# Substitutions at the interface of a nanobody and an IS200-like transposase

The starting design was a 124-residue nanobody modelled against a transposase IS200-like domain-containing protein from Prolixibacter. All structures and binding effects described here, however plausible, were computed rather than measured.

Target sequence: MGQSLAKLYIHLTFGTKNRAPSIIPALKPKLEVFIDGILEKLESPSIHTHVDPDHMHILFSLSKDQALATVVKAIKEQSTQWMKEQGIDAFAWQTGYAAFTVSSSNVDYLKKYILNQQEHHQKISFREEVEEFIKQYQILEYDGEYFWN

Starting nanobody: QVQLQESGGGLEQAGDSLRLSCAASGLTVSENSMGWFRQAPGKEREFVAYITGYRGSKYYTNSVKGRFTISRDNAKNTVYLQMNSLKPEDTAVYYCARALLFFGRVVATGDDYWGQGTQVTVSS

Predicted structure:
């Protein structure tokens, strides 16, 4: 059997339903560890998982044997159940998600400058960042009235 | 070899305007996202303004929105920061750099490419 080689870096992001700030600060590091565990079991290890009160971002290495949608579904379903077990009874993610490829050189920069330094700068809003990537990747089917529901 | 040269700083009074320039060689400003950063004495360097390399979308830290404008001139391979309605808290050394937007943050990605910066001082 021959060797198949792939390295697929994915920036995955989505928010809570209606942007509810339901991910309270005390749960942030626990949820990040829980999500990292899901990704490890799917052979798609996280490089960095970052949770904010109303959305999240994950940079991960997608397994060549996993469909992106399968990974996203596992994250959403299992983290929803976990959040409810932590007492956030009405927790829900938005229906959709956004995912973008990341070049290996940008991953190297992220490891060096963002992930290791853990700097806090003024943030670009979640919606602004997603819309910028949609322009950059030329995702023509984007419908802002539909996607954010 | 990438070189970034900031210029245009000076001593200004509150309410004045100033335009900074960042001349680049060794990278193409229309193909790279670029940012302005500033560092006041005793503080960490902070993000000020960002322009994307693809479509030229512009983003600003909250304290400068409505007062500062980032722009570029692709023919001169130069990025600008127009600073209007200057305040004493804008006093800092200003740097330009290649930047990356990721996880809601704008981060300078050219530690090996930082210029000398240009001092902006705003008196009351």
């Amino acid at each position: 059997m021959g060797q198949s080689l792939a390295k697929l870096y994915i920036h995955l992001t989505f928010g809570t339903k209606n942007r509810a700030p339901s991910i309270i600060p005390a749960l942030k590091p626990k949820l990040e560890v829980f999500i990292d565990g899901i990704l490890e079991k799917l052979e798609s290890p996280s490089i960095h998982t970052h949770v904010d009160p109303d959305h999240m971002h994950i940079l991960f290495s997608l397994s060549k044997d996993q469909a992106l949608a399968t990974v996203v579904k596992a994250i959403k379903e299992q983290s929803t159940q976990w959040m409810k077990e932590q007492g956030i009874d009405a927790f829900a993610w938005q229906t959709g998600y956004a995912a973008f490829t990341v070049s290996s050189s940008n991953v190297d920069y992220l490891k060096k400058y963002i992930l290791n330094q853990q700097e806090h700068h003024q943030k670009i809003s979640f919606r602004e960042e997603v819309e910028e990537f949609i322009k950059q990747y030329q995702i023509l089917e984007y419908d802002g009235e539909y996607f954010w529901n | 070899q990438v070189q970034l040269q900031e210029s245009g700083g000076g001593l200004e009074q509150a309410g004045d305007s100033l335009r900074l320039s960042c001349a680049a060689s060794g990278l193409t400003v229309s193909e790279n996202s670029m940012g302005w950063f500033r560092q006041a004495p005793g503080k960490e360097r902070e993000f000020v303004a960002y322009i994307t390399g693809y479509r030229g979308s512009k983003y600003y830290t909250n304290s400068v929105k409505g007062r500062f404008t980032i722009s570029r001139d692709n023919a001169k391979n130069t990025v600008y920061l127009q600073m209007n309605s200057l305040k004493p808290e804008d006093t800092a050394v200003y740097y330009c750099a290649r930047a990356l937007l990721f996880f809601g943050r704008v981060v300078a990605t050219g530690d090996d490419y930082w210029g000398q910066g240009t001092q902006v001082t705003v008196s009351s």

Numbering is sequential along each chain and follows no antibody scheme. The nanobody sat mainly on CDR3, whose F102 and F103 rested on target strand residues including H11 and L59, while L101 and V106 met target I124. CDR2 lay along the helix carrying target E128, E132 and K135. Each round altered the best design so far, called the baseline.

## Round 1: L100P/R105G

The L100P/R105G variant showed reduced predicted binding. L100 had rested on target L110, and R105 had grazed target I114 and E119. The variant could not be placed reliably, perhaps because proline restricted the CDR3 backbone while glycine loosened it. The starting design was retained.

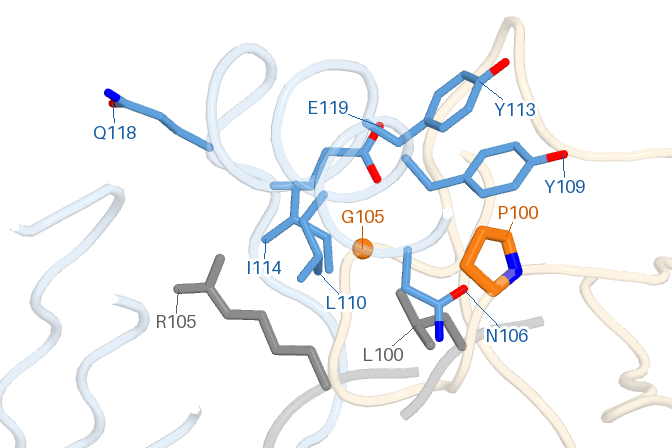
L100P/R105G overlaid on the baseline pose near target L110, I114 and E119, with old side chains gray, new ones orange and target residues blue. Here and below, any dashes link polar atoms that lie close in one sampled model; a bond that most other predictions lack is treated as absent in the text.

## Round 2: S57D/Y59A

With S57D/Y59A, predicted binding worsened. Both original residues had hydrogen-bonded to target E132, and Y59 had also covered target I124 and E128. No dependable pose emerged; losing the ring and bringing a carboxylate toward an acidic helix may each have hurt.

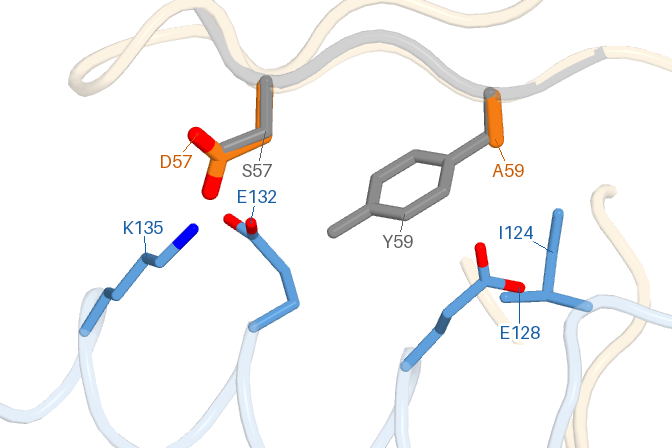
S57D/Y59A overlaid on the baseline pose near target I124, E128 and E132.

## Round 3: L100Y/F102L

Next to the baseline, L100Y/F102L was predicted to bind worse. L100 and F102 had shared target L110, with F102 also reaching target H11, L59 and V102. The variant's placement was uncertain. Leucine may have underfilled the ring's site, although tyrosine's part could not be separated.

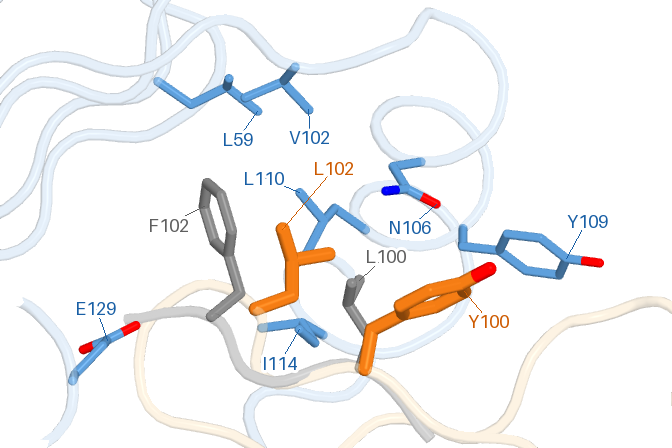
L100Y/F102L overlaid on the baseline pose near target L59, V102 and L110.

## Round 4: Y54R/F103H

The nanobody bearing Y54R/F103H was computed to hold the target less well. Y54 had leaned on target K135, while F103 had nestled among target H11, H48, H50, H57, I58 and L59. No pose was convincing. Arginine may have repelled the lysine, and histidine may have been too polar for that pocket.

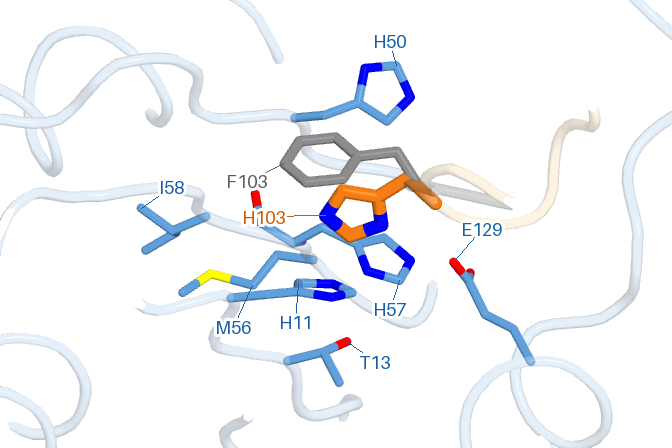
F103H overlaid on the baseline pose near target H11, H50, H57 and I58.

## Round 5: L101I/V106I

Given L101I/V106I, the nanobody was expected to bind better, and it became the baseline. Both isoleucines kept their predecessors' partners: target I124 for each, plus target E129 and E132 for I101. Elsewhere, the G110 backbone gained a hydrogen bond to target N106, and T109 lost its packing on target Y109. A closer fit around target I124 was plausible, but the contacts did not establish it.

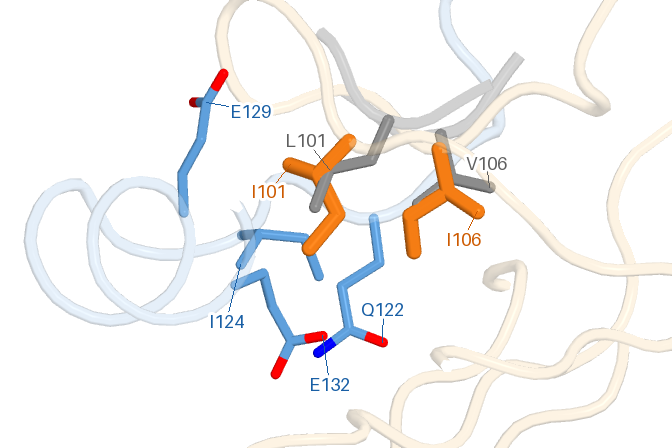
L101I/V106I beside target I124, E129 and E132.

## Round 6: R55N/A108L

The R55N/A108L variant showed greatly reduced predicted binding. In the new baseline, R55 formed a salt bridge with target E131, despite lying near target R127, and A108 brushed target Y109. Losing the bridge or crowding the tyrosine might explain why no reliable pose was found.

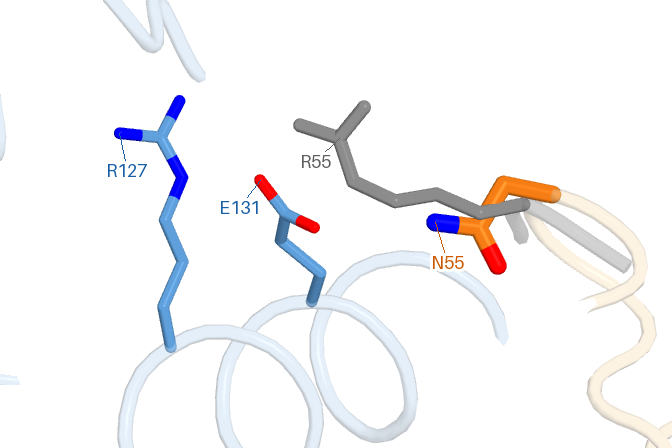
R55N overlaid on the baseline pose near target R127 and E131.

## Round 7: T52S/F102A

With T52S/F102A, modelled binding worsened. F102 had contacted target H11, L59, V102, L110, I114 and F133; alanine reached only L110. S52 hydrogen-bonded to target E132, where threonine had packed, but the nanobody shifted and its G53 and Y54 lost their backbone bonds to that glutamate. The vacated hydrophobic site seemed the likelier cause.

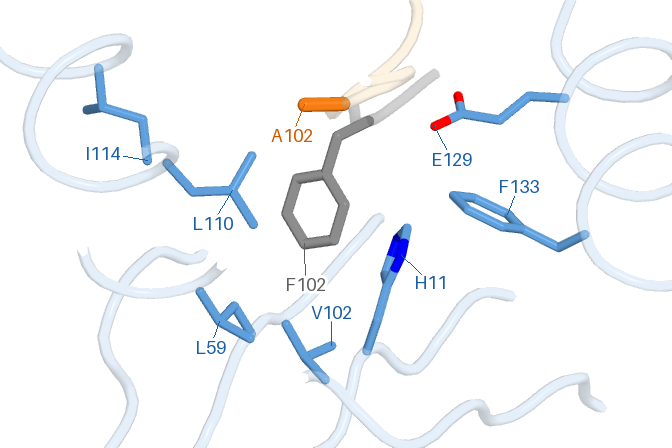
F102A among target H11, L59, L110, I114 and F133.

## Round 8: G104R/D111W

Compared with the baseline, G104R/D111W was predicted to bind far worse. The G104 backbone had hydrogen-bonded to target E129, and D111 to target S105 and N106. The variant had no trustworthy placement, suggesting that one or both large side chains did not fit.

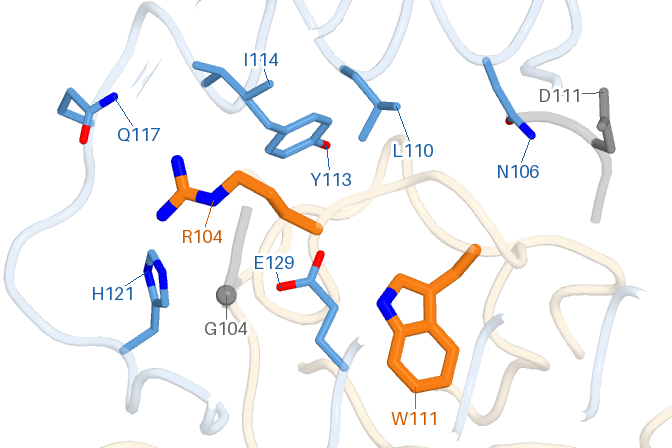
G104R/D111W overlaid on the baseline pose near target N106, Y113 and E129.

## Round 9: L100F/A108P

The nanobody bearing L100F/A108P was computed to hold the target better and was carried forward. Both positions had made only glancing contacts. F100 now packed against target L110 and F133, while P108 rested on target Y113 and made a backbone hydrogen bond to target Y109. Framework N62 gained contact with target H120 and H121, though bonds from G110 to target N106 and D111 to target S105 disappeared. Added packing and a stiffer loop may both have helped.

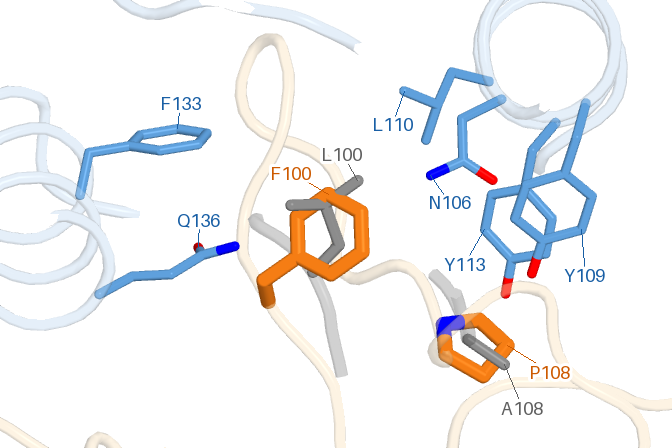
L100F/A108P beside target Y109, L110, Y113 and F133.

## Round 10: E31D/P108A

Given E31D/P108A, the nanobody was expected to bind worse. D31 formed a salt bridge with target K135, which E31 had scarcely reached, but A108 lost proline's packing on target Y113 and its bond to target Y109. Hydrogen bonds from Y50 to target E132, and from T61 and N62 to target H120, also went. These losses apparently outweighed the bridge.

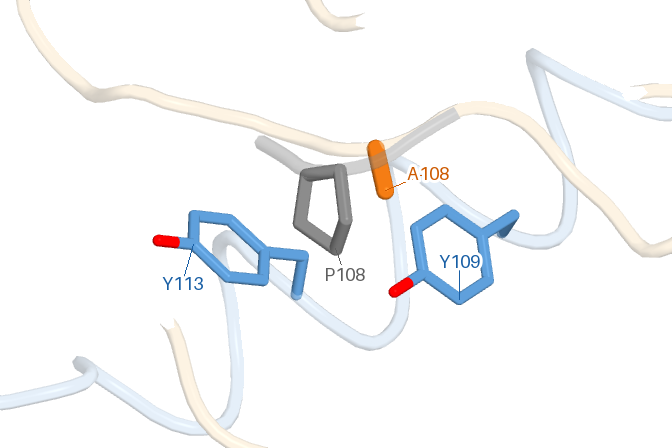
P108A beside target Y109 and Y113.

## Round 11: S33T/V107S

The S33T/V107S variant showed sharply reduced predicted binding. S33 had hydrogen-bonded to target E132, and V107 had lain against target Y109 and Y113. No clear pose resulted. Serine probably covered those rings poorly, and threonine's extra methyl may have disturbed the bond.

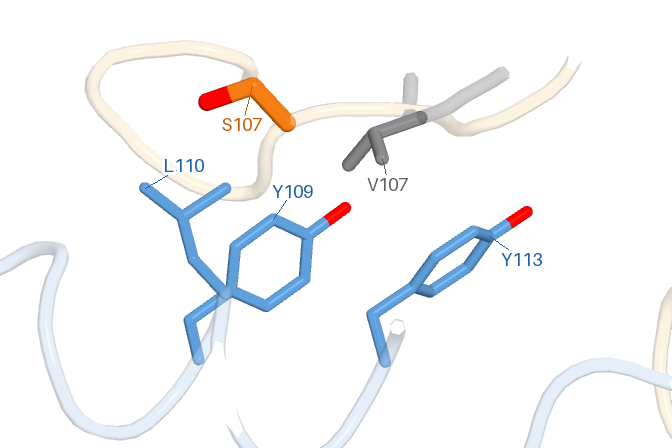
V107S overlaid on the baseline pose near target Y109, L110 and Y113.

## Round 12: G53H/T109W

With G53H/T109W, computed binding worsened greatly. The G53 backbone had bonded to target E132, whereas T109 had only skimmed target Y109. The new contacts were uncertain, but CDR2's close approach to the helix may have left no room for histidine, and tryptophan added bulk of its own.

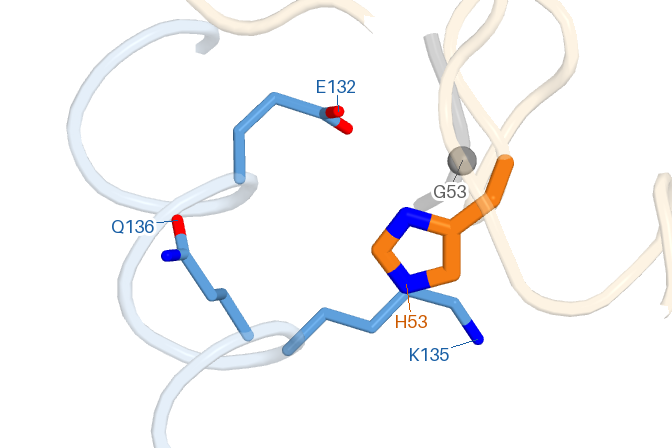
G53H overlaid on the baseline pose near target E132, K135 and Q136.

## Round 13: S33H/I106S

Relative to the baseline, S33H/I106S was predicted to bind far worse. S33 had bonded to target E132, while I106 had covered target I124 and made a backbone bond to target Y113. The variant could not be positioned with confidence, possibly because histidine was too large and serine too small and polar.

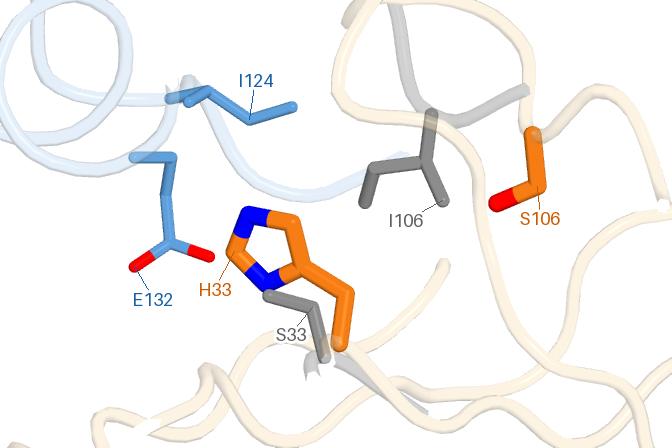
S33H/I106S overlaid on the baseline pose near target I124 and E132.

## Round 14: Y50H/S57Y

The nanobody bearing Y50H/S57Y was computed to hold the target far less well. Y50 and S57 had hydrogen-bonded to target E132 and E128, respectively. Although no pose was dependable, the shorter histidine may have fallen out of reach while tyrosine crowded the helix.

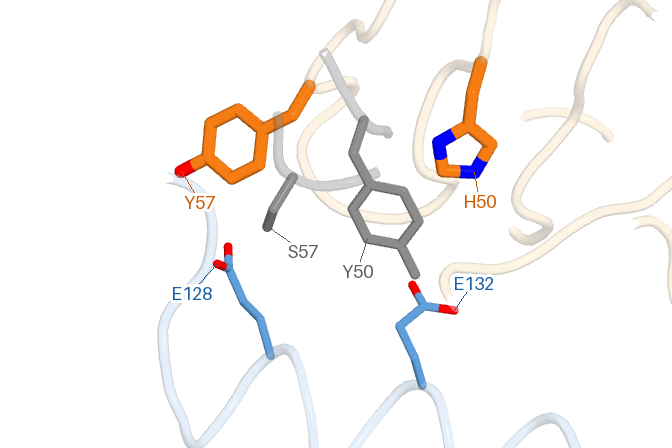
Y50H/S57Y beside target E128 and E132.

## Round 15: F102I/G110E

Given F102I/G110E, the nanobody was expected to bind far worse. F102 had sat among target H11, L59, L110, I114 and F133, and G110 had hardly met target Y109. Placement was unreliable. Isoleucine probably could not replace the flat ring, though the added charge may also have mattered.

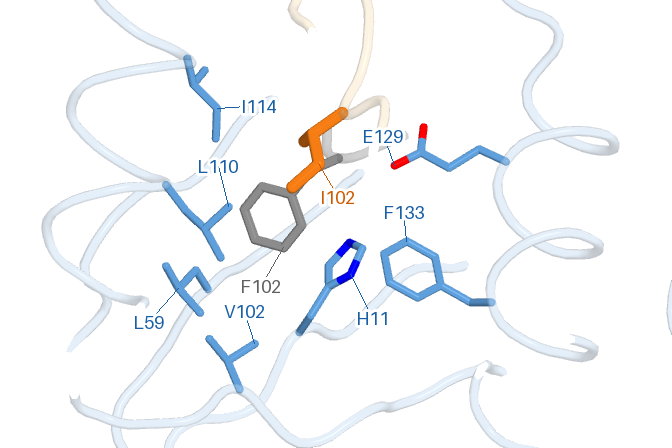
F102I overlaid on the baseline pose near target H11, L59, L110 and F133.

## Round 16: R55A/I101V

The R55A/I101V variant showed much weaker predicted binding. Alanine could not preserve the salt bridge to target E131, and valine shortened a side chain that had met target I124 and E129. Either loss might explain the lack of a convincing pose.

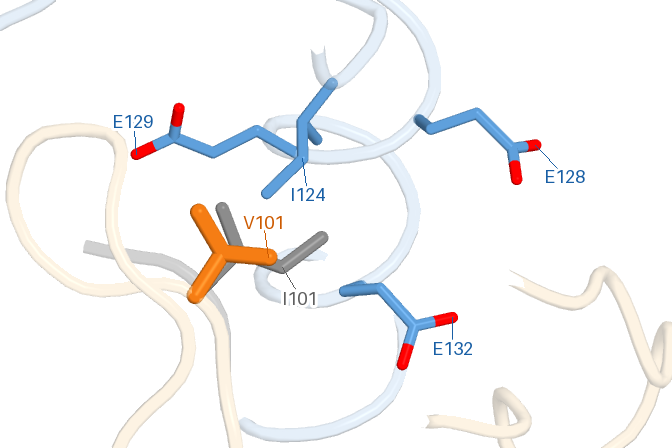
I101V overlaid on the baseline pose near target I124 and E129.

## Round 17: Y59D/P108G

With Y59D/P108G, modelled binding fell steeply. Y59 had covered target Q122, I124 and E128, and P108 had engaged target Y109 and Y113. The new arrangement was unresolved, but aspartate plausibly repelled target E128, while glycine gave up proline's packing and rigidity.

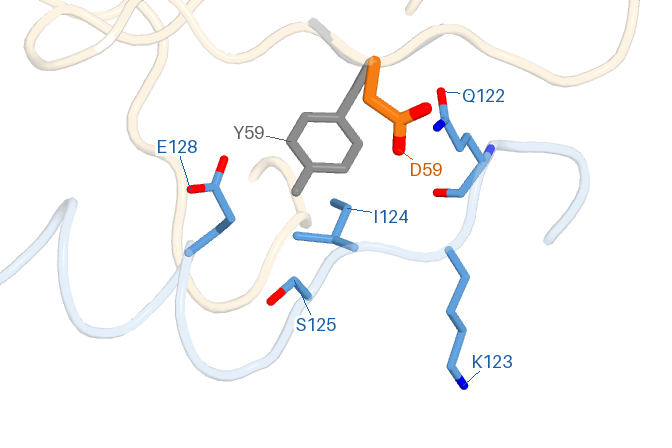
Y59D overlaid on the baseline pose near target Q122, I124 and E128.

## Round 18: F100I/D111L

Next to the baseline, F100I/D111L was predicted to bind better, and it was kept. L111 packed against target Y109, whereas D111 had lacked a steady partner. I100 only grazed target L110 and Q136, and both it and F102 lost target F133. However, R105 gained packing on target I114, and V107 on target L110. Broader nonpolar coverage of this helix may have repaid the losses.

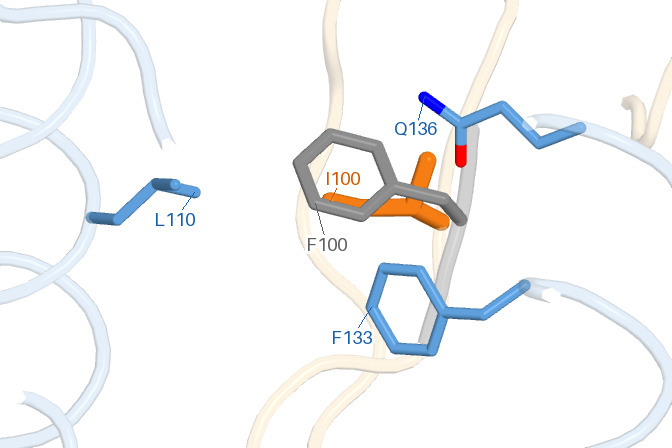
F100I beside target L110, F133 and Q136.

## The design carrying L100I/L101I/V106I/A108P/D111L

The best design came from round 18 and inherited substitutions from rounds 5 and 9. It was predicted to bind far better than the starting nanobody, with a confidently modelled interface.

Final nanobody: QVQLQESGGGLEQAGDSLRLSCAASGLTVSENSMGWFRQAPGKEREFVAYITGYRGSKYYTNSVKGRFTISRDNAKNTVYLQMNSLKPEDTAVYYCARAIIFFGRIVPTGLDYWGQGTQVTVSS

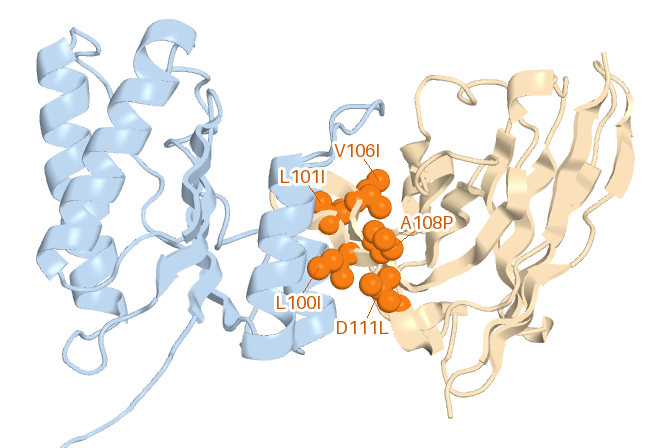
The whole final complex, with the target pale blue, the nanobody pale orange and side chains differing from the start as orange spheres.

The predictions favored a largely hydrophobic CDR3, although paired substitutions left individual contributions uncertain. Its core was phenylalanine at 102 and 103 against the target strands, with isoleucine at 101 and 106 around target I124. V107, P108 and L111 covered the helix bearing target Y109 and Y113. Position 100 accepted leucine, phenylalanine or isoleucine.

Along the target's acidic helix, the predictions favored keeping the nanobody's hydrogen-bonding S33, S57 and Y59, with R55 opposite target E131. They disfavored variants that put aspartate at 57 or 59, replaced either core phenylalanine, put serine at 106 or 107, removed P108, or added bulk at G53 or G104, where the nanobody's backbone itself met the target.